# Editing an antibody Fv against a helix-turn-helix regulator

The starting design is an antibody Fv whose loops sit on helices and connecting loops of its target, a helix-turn-helix transcriptional regulator from Campylobacterales. Nothing here is measured; every structure and binding effect is a computational prediction.

The target, possibly one domain of the protein: MELLKKDFSKKLHIKIGENVKNIRKEKGVSQLKLAYAIGYKSVSPISSAEVYYNNIHFNLENLAKIAYVLDVDICEFFKNLELE

The starting Fv: VH: EVQLVESGGGLVQPGGSLRLSCAASGFTLSNDLMNWVRQAPGKGLEWVGEIEYDPDDGTTHYAESVKGRFTISRDDSKNSLYLQMNSLKTEDTAVYYCARFVIVVDDGGGYYLGLEPWGQGTTVTVSS VL: DIVMTQTPLSLSVTPGQPASISCKSSQSKFRGFRNKFFNWVLQKPGQSPQRLIYEVSKRVSGVPDRFSGSGSGTDFTLKISRVEAEDVGVYYCMQIIATNTFGQGTKLEIK

In silico complex, binder last:
Amino acid sequence: MELLKKDFSKKLHIKIGENVKNIRKEKGVSQLKLAYAIGYKSVSPISSAEVYYNNIHFNLENLAKIAYVLDVDICEFFKNLELE
Amino acid sequence: EVQLVESGGGLVQPGGSLRLSCAASGFTLSNDLMNWVRQAPGKGLEWVGEIEYDPDDGTTHYAESVKGRFTISRDDSKNSLYLQMNSLKTEDTAVYYCARFVIVVDDGGGYYLGLEPWGQGTTVTVSS
Amino acid sequence: DIVMTQTPLSLSVTPGQPASISCKSSQSKFRGFRNKFFNWVLQKPGQSPQRLIYEVSKRVSGVPDRFSGSGSGTDFTLKISRVEAEDVGVYYCMQIIATNTFGQGTKLEIK
Repeated sequence: MELLKKDFSKKLHIKIGENVKNIRKEKGVSQLKLAYAIGYKSVSPISSAEVYYNNIHFNLENLAKIAYVLDVDICEFFKNLELE
Repeated sequence: EVQLVESGGGLVQPGGSLRLSCAASGFTLSNDLMNWVRQAPGKGLEWVGEIEYDPDDGTTHYAESVKGRFTISRDDSKNSLYLQMNSLKTEDTAVYYCARFVIVVDDGGGYYLGLEPWGQGTTVTVSS
Repeated sequence: DIVMTQTPLSLSVTPGQPASISCKSSQSKFRGFRNKFFNWVLQKPGQSPQRLIYEVSKRVSGVPDRFSGSGSGTDFTLKISRVEAEDVGVYYCMQIIATNTFGQGTKLEIK
């Protein structure tokens, strides 16, 4: 059995970031308002993590706060992962 | 200093169209959440819509009273925000303001989501 | 859409007397964070709106301590302990979550 591919961490975080972005937009919540809601002083932590800019990604605490704010199951952020 | 200046208001007949502009100075429109707010004569403030910066698509949200008739856009090269108003109604008569959401750090280390600065407004009159 | 309902819509107050303004929100979503997005603003005659209170009860720096905010859930109150002539204008509650909504406004006048 082959273990996960060497770049699986990058692919994982990119897909999670995409899922957060899509769900946030479906809920009609801007990046700035989401950043403010979960305790950030600027939009950069959200905007960077949504696209994995410079290796910035959402951690579990971020995802839990975002799920609570957007009123979604945290598992929605892990759908359709490409872990090859 | 940070400023927003609205322009493009005027007199228009019902069913007509008008395009408002908002020029920003003292800051660059980038990750700001830009808004249009209006105030009808003798009435209160009413949020019209917002646009966030998104290079892939410009995400916009509108009040139900204007959805489908008004379109917000931005041109970052001109540091400007626009409101295209179509199918105008007499109820759309108002002073139109642009404003931005920004996270403001208070003196005590607290922070809040501010809606500032406000421009001086531009007047739209929809009348037969 | 979210509806913010203010009462009263008009107040006429003798200088030195208290004033109280209520705001009810129809917002049912974004539990726990509704307070974070609740604000009071004042529009003085001929001026742009200015923020007075954020997060329900926190005064913006420079706002006199005679202004106080309270509330939770969907019911919020702004109180002015002793109205002064400079307090005239229109007071709005504002909630800015998925959509941005103002109350109808409460016009404060000196009697």

H: and L: mark the binder's heavy and light chains, and unprefixed residues are the target's. Numbering runs sequentially along each chain, not by an antibody scheme.

The chains meet over K33, which forms a salt bridge with H:E50, hydrogen-bonds with L:N100 and the backbone of L:I97, and lies against H:L33, H:F101 and L:F37. Nearby, H:I103, H:Y111 and H:L113 gather around Y36. On one flank, acidic CDR-H2 residues pair with R24 and K25; on the other, CDR-L1 reaches Y68, V69 and D71. Each mutant is made from, and compared with, the best design so far, called the parent.

1. Would H:Y53L help or hurt the interaction with the target? Neither, really, by prediction. This CDR-H2 tyrosine only grazes Q31, and leucine finds no lasting partner. Packing of H:N31 with V43 and of L:F30 with V69 also lapses, apparently at little cost. The parent stays.

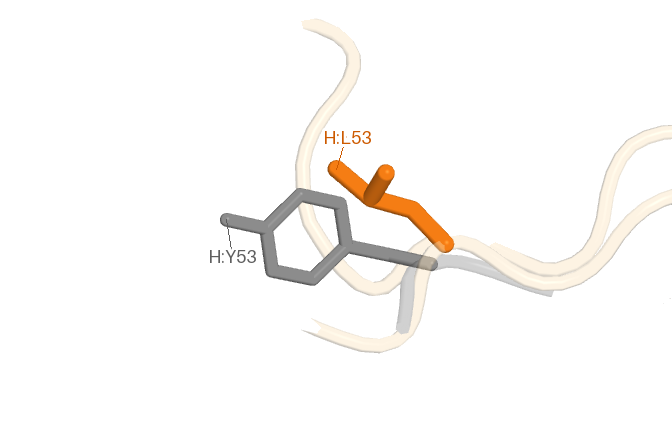
H:Y53L, with no target residue near enough to draw; close-ups show the old side chain in gray, the new in orange and target residues in blue. Only one of the repeated predictions is pictured each time, with dashes for its possible hydrogen bonds; the text follows the consensus of the predictions, so the two can differ.

2. Does H:E50L help or hurt? It hurts predicted binding. The CDR-H2 glutamate pairs with K33, whereas leucine cannot answer that charge and holds no contact. H:L33 and H:F101 also come away from K33, which suggests that the acid helps seat the lysine among its neighbors. We keep the glutamate.

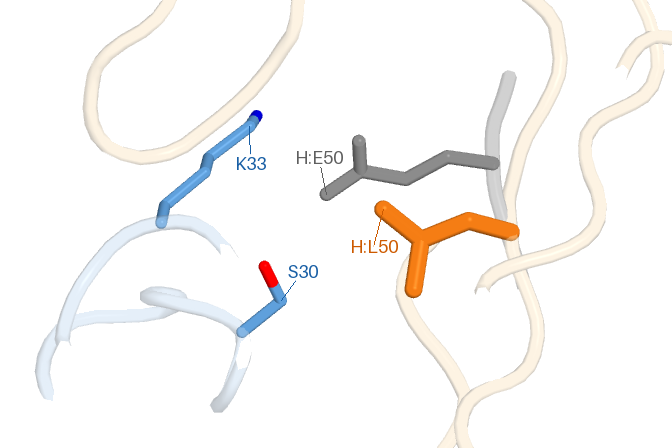
H:E50L beside target S30 and K33.

3. Is H:G109L/H:Y112F/L:N100Y worth pursuing for binding? No, it is predicted to bind worse. Neither new CDR-H3 residue engages the target, and the old tyrosine only brushes Y36. In CDR-L3, L:Y100 keeps the hydrogen bond to K33 and adds packing, but elsewhere H:E52 loses both R24 and the Q31 backbone. Added bulk may shift the Fv, though we cannot blame any single edit.

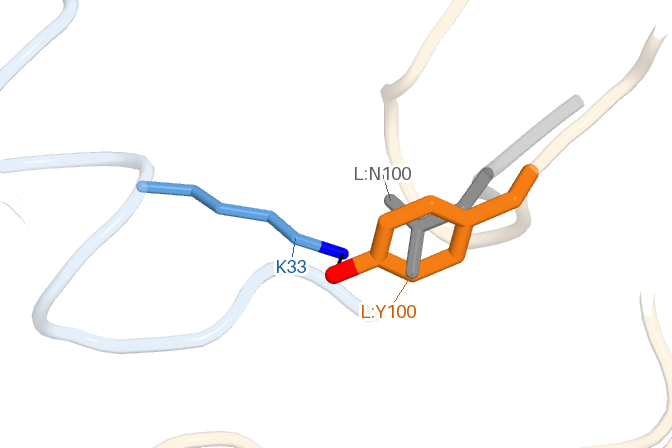
L:N100Y beside target K33.

4. What is the net effect of H:D32Y/L:F30N/L:F33I? Essentially none on computed binding. The CDR-H1 position has no stable contact either way. In CDR-L1, asparagine gives up the ring's packing with V29 and V69, while isoleucine loses A37 but still covers Y68 and V69. The salt bridge from L:R31 to D71 goes too, so this flank seems to tolerate some loosening. The parent stays.

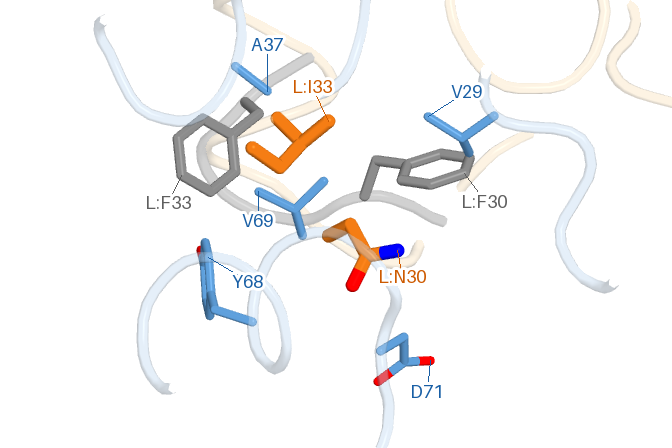
L:F33I and L:F30N with target V29, A37, Y68, V69 and D71.

5. Would L:I97F help or hurt the interaction? Help, and by a large predicted margin. This CDR-L3 isoleucine offers a backbone hydrogen bond to K33; phenylalanine instead lies against V29, K33 and V69. The larger ring probably fills a nonpolar patch formed by the valines and the lysine's hydrocarbon stem. CDR-H3 also gains: H:V105 meets K41, and the backbones of H:G109 and H:L113 bond to K41 and Y36, respectively. Despite some lost packing elsewhere, this mutant becomes the parent.

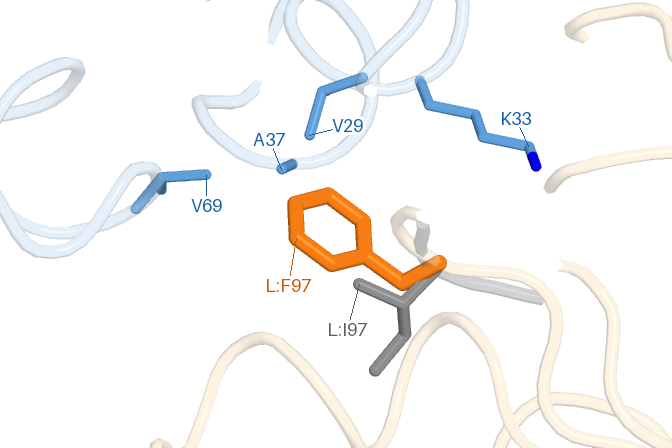
L:I97F with target V29, K33, A37 and V69.

6. Does H:D54S/L:R31Y/L:F33S help or hurt? It hurts, in the model. Serine removes the salt bridge that H:D54 now makes with K21, and tyrosine keeps none of the arginine's hold on Y68 and D71. The small, polar L:S33 scarcely reaches Y68 and V69, where the ring rested. Both flanks lose contacts together, so the cost cannot be apportioned. We discard these edits.

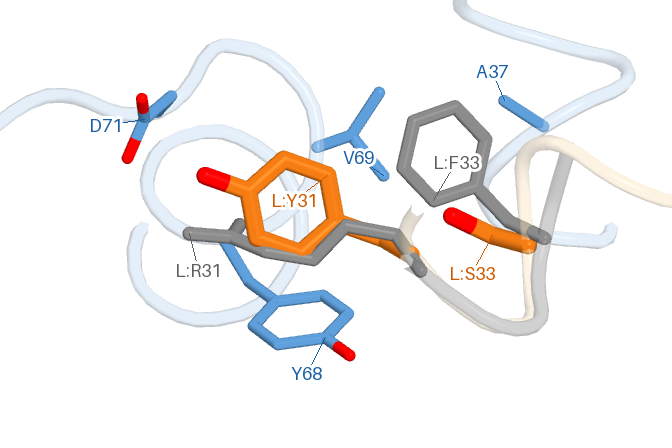
L:F33S and L:R31Y with target A37, Y68, V69 and D71.

7. Is L:G32Y worth pursuing? Not for binding, which is predicted to be about unchanged. Glycine at this CDR-L1 position only skims Y68, and tyrosine does no more. A large ring presumably earns nothing unless it has a surface to lie on. The parent stays.

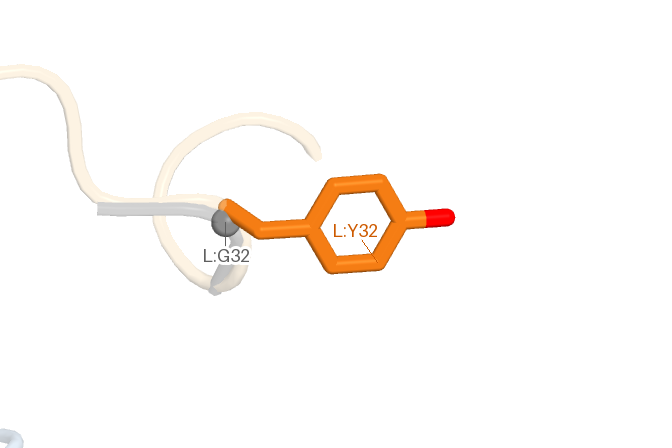
L:G32Y, with no target residue close enough to draw.

8. What is the net effect of altering the parent to H:L33T/L:R31K/L:F37R? A large loss in predicted binding. In CDR-H1, threonine retains L32 but lets go of S30 and K33. In CDR-L1, lysine fails to reproduce arginine's bonds to Y68 and D71, and L:R37 abandons the ring's seat on K33, Y36 and A37. Stripping nonpolar cover from K33 while placing a positive charge nearby is a plausible cause, though the edits are not separated. None is kept.

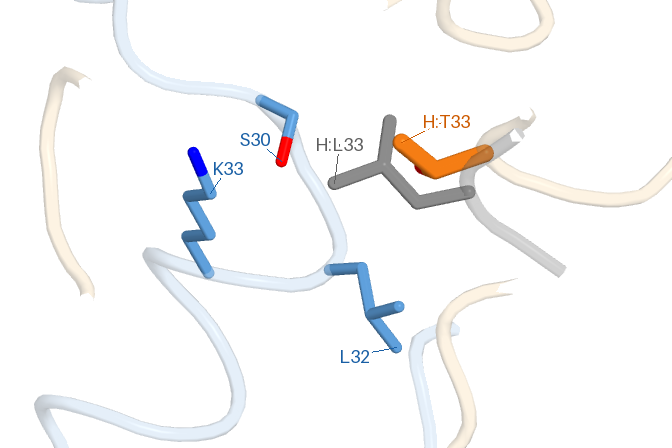
H:L33T with target S30, L32 and K33.

9. Would H:F101E/H:V105L/L:I96D help or hurt? Help, the prediction says. In CDR-H3, a ring that merely rests against K33 becomes a glutamate that pairs with its charge and also touches L32. H:L105 continues valine's contact with K41, and L:D96 in CDR-L3 preserves a backbone hydrogen bond to K33. H:E50 loses its bridge to K33, while H:D54 gains one to K25 and H:L113 settles against L32 and K33. More negative charge around the lysine may explain the gain, but the credit belongs to the set, which passes into the new parent.

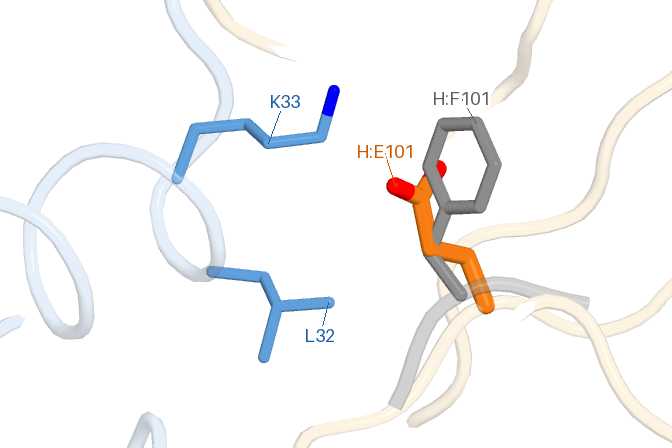
H:F101E beside target L32 and K33.

10. Does H:L113V help or hurt? It hurts modelled binding. This CDR-H3 leucine spans L32, K33 and Y36, whereas valine, a carbon shorter, misses L32. H:E101 slips off L32 as well. Being hydrophobic is apparently not enough here without the reach, so leucine stays.

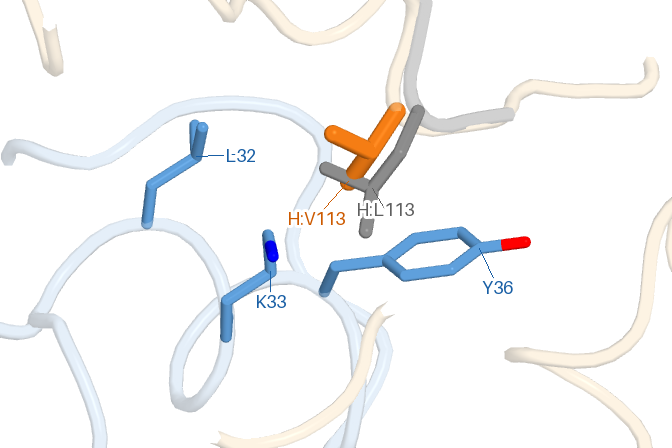
H:L113V with target L32, K33 and Y36.

11. Is L:F38L/L:V56A/L:K58I worth pursuing for binding? No, it is expected to bind worse. These CDR-L1 and CDR-L2 positions make no persistent target contact before or after, and the only contact lost is between H:L105 and K41. That explains little, although altered support beneath the loops is possible. The parent stays.

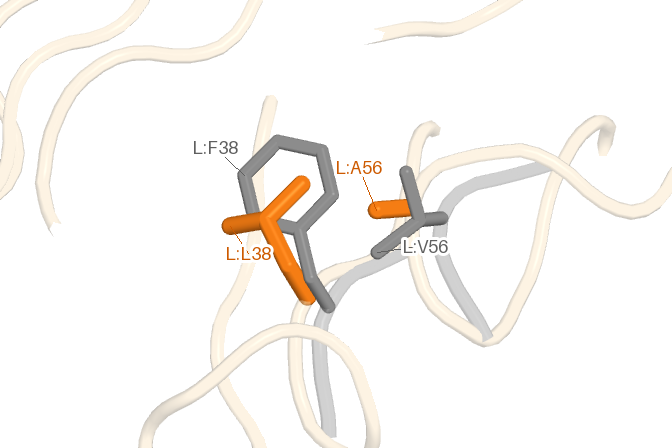
L:F38L and L:V56A, with no target residue within drawing distance.

12. What is the net effect of L:F30N alone? No appreciable change in predicted binding. Although this CDR-L1 ring touches V29 and V69 in the starting design, it has no settled contact in the present parent, where L:F97 covers those valines. Asparagine makes none either, and the edit is not carried forward.

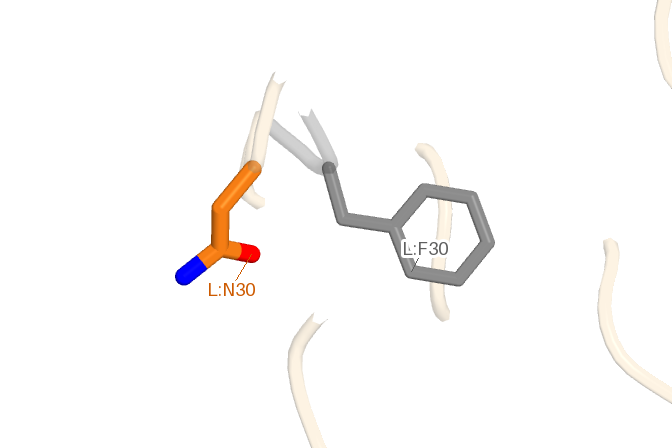
L:F30N, with no target residue near enough to show.

13. Would L:R31P help or hurt the interaction? Neither, really, as computed. The CDR-L1 arginine lies against Y68, bonds to its backbone and pairs with D71, while proline only brushes Y68. Why so little cost? The contacts do not say, but polar bonds at an interface's edge compete with water, and proline may compensate by stiffening the loop. We keep the parent.

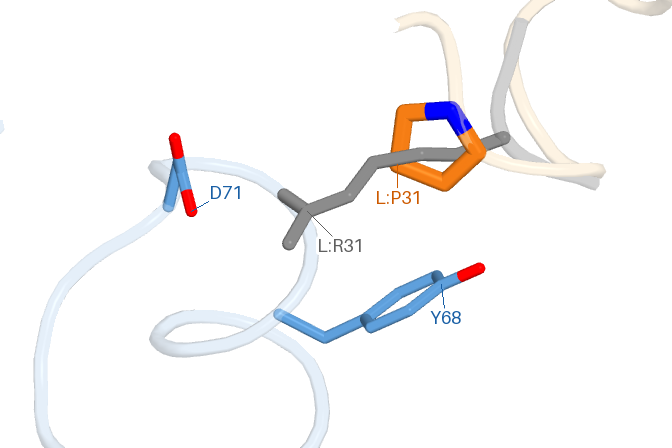
L:R31P beside target Y68 and D71.

14. Does H:D32Y/H:D56G/L:F30N help or hurt? Neither, by prediction. The CDR-H1 and CDR-L1 positions remain disengaged, while glycine in CDR-H2 removes a salt bridge to K21. H:D54 also pairs with that lysine, which may make H:D56 dispensable. The parent is retained.

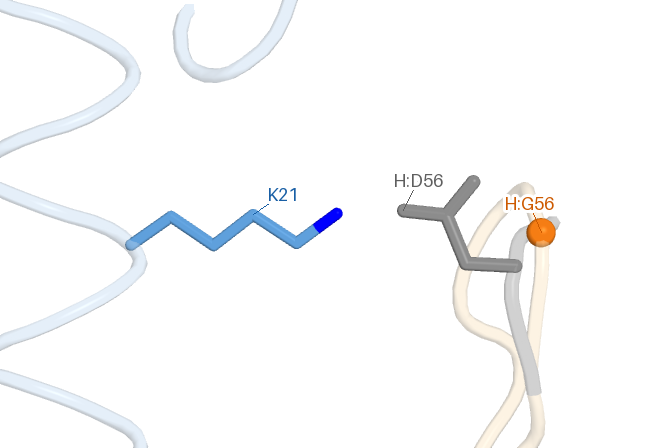
H:D56G beside target K21.

15. Is H:D32Y/H:P55I/L:F33V worth pursuing? Not for binding; the prediction hardly moves. H:Y32 again finds no partner, while isoleucine in CDR-H2 reaches V51, which proline does not. L:V33 keeps V69 but loses Y68. Elsewhere, L:F30 picks up K27 and L70, and L:K36 loses its backbone bond to Y36. Gains and losses may simply cancel, and the parent stays.

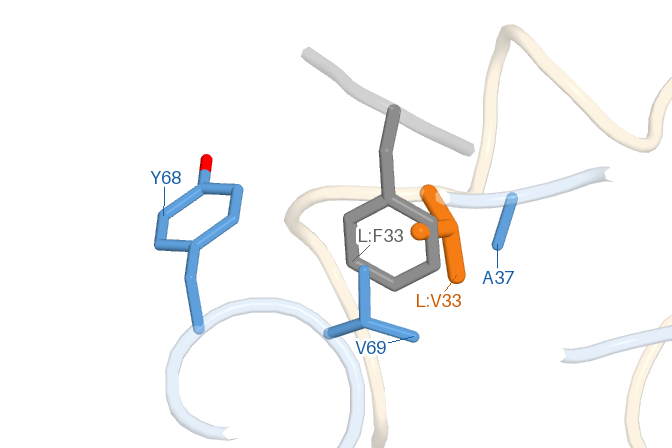
L:F33V with target A37, Y68 and V69.

The best design overall is mutant 9, which carries H:F101E/H:V105L/L:I96D/L:I97F. Its interface is modelled with confidence, and it is predicted to bind far better than the starting Fv.

Its sequence: VH: EVQLVESGGGLVQPGGSLRLSCAASGFTLSNDLMNWVRQAPGKGLEWVGEIEYDPDDGTTHYAESVKGRFTISRDDSKNSLYLQMNSLKTEDTAVYYCAREVIVLDDGGGYYLGLEPWGQGTTVTVSS VL: DIVMTQTPLSLSVTPGQPASISCKSSQSKFRGFRNKFFNWVLQKPGQSPQRLIYEVSKRVSGVPDRFSGSGSGTDFTLKISRVEAEDVGVYYCMQDFATNTFGQGTKLEIK

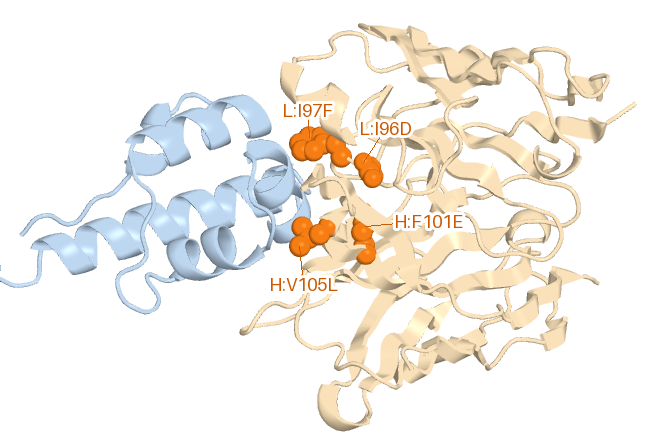
The whole final complex, with the target in pale blue, the binder in pale orange and side chains that differ from the start as orange spheres.

So what does this target want from a binder? The predictions favor surrounding K33 with acidic partners for its charge and nonpolar cover for its stem. H:E101 supplies the salt bridge, with hydrogen bonds from L:N100 and the L:D96 backbone, although the new acids are tested only together with H:V105L. The clearest individual preferences are an aromatic ring at L:F97, against V29 and V69, and leucine's reach at H:L113, across L32, K33 and Y36. H:L33, H:I103, H:Y111 and L:F37 complete the central packing, while acids at H:E52 and H:D54 face the basic patch of K21, R24 and K25.

The edge near Y68 looks more forgiving: L:F30 and L:R31 can each be replaced at little predicted cost, and mutants with isoleucine or valine at L:F33 hold level. The predictions argue against removing the acid beside K33 without a replacement, or shortening H:L113. Less certainly, since the edits come in groups, they disfavor polar replacements at H:L33, L:F33 and L:F37, and they warn against assuming that residues without target contacts are free to change.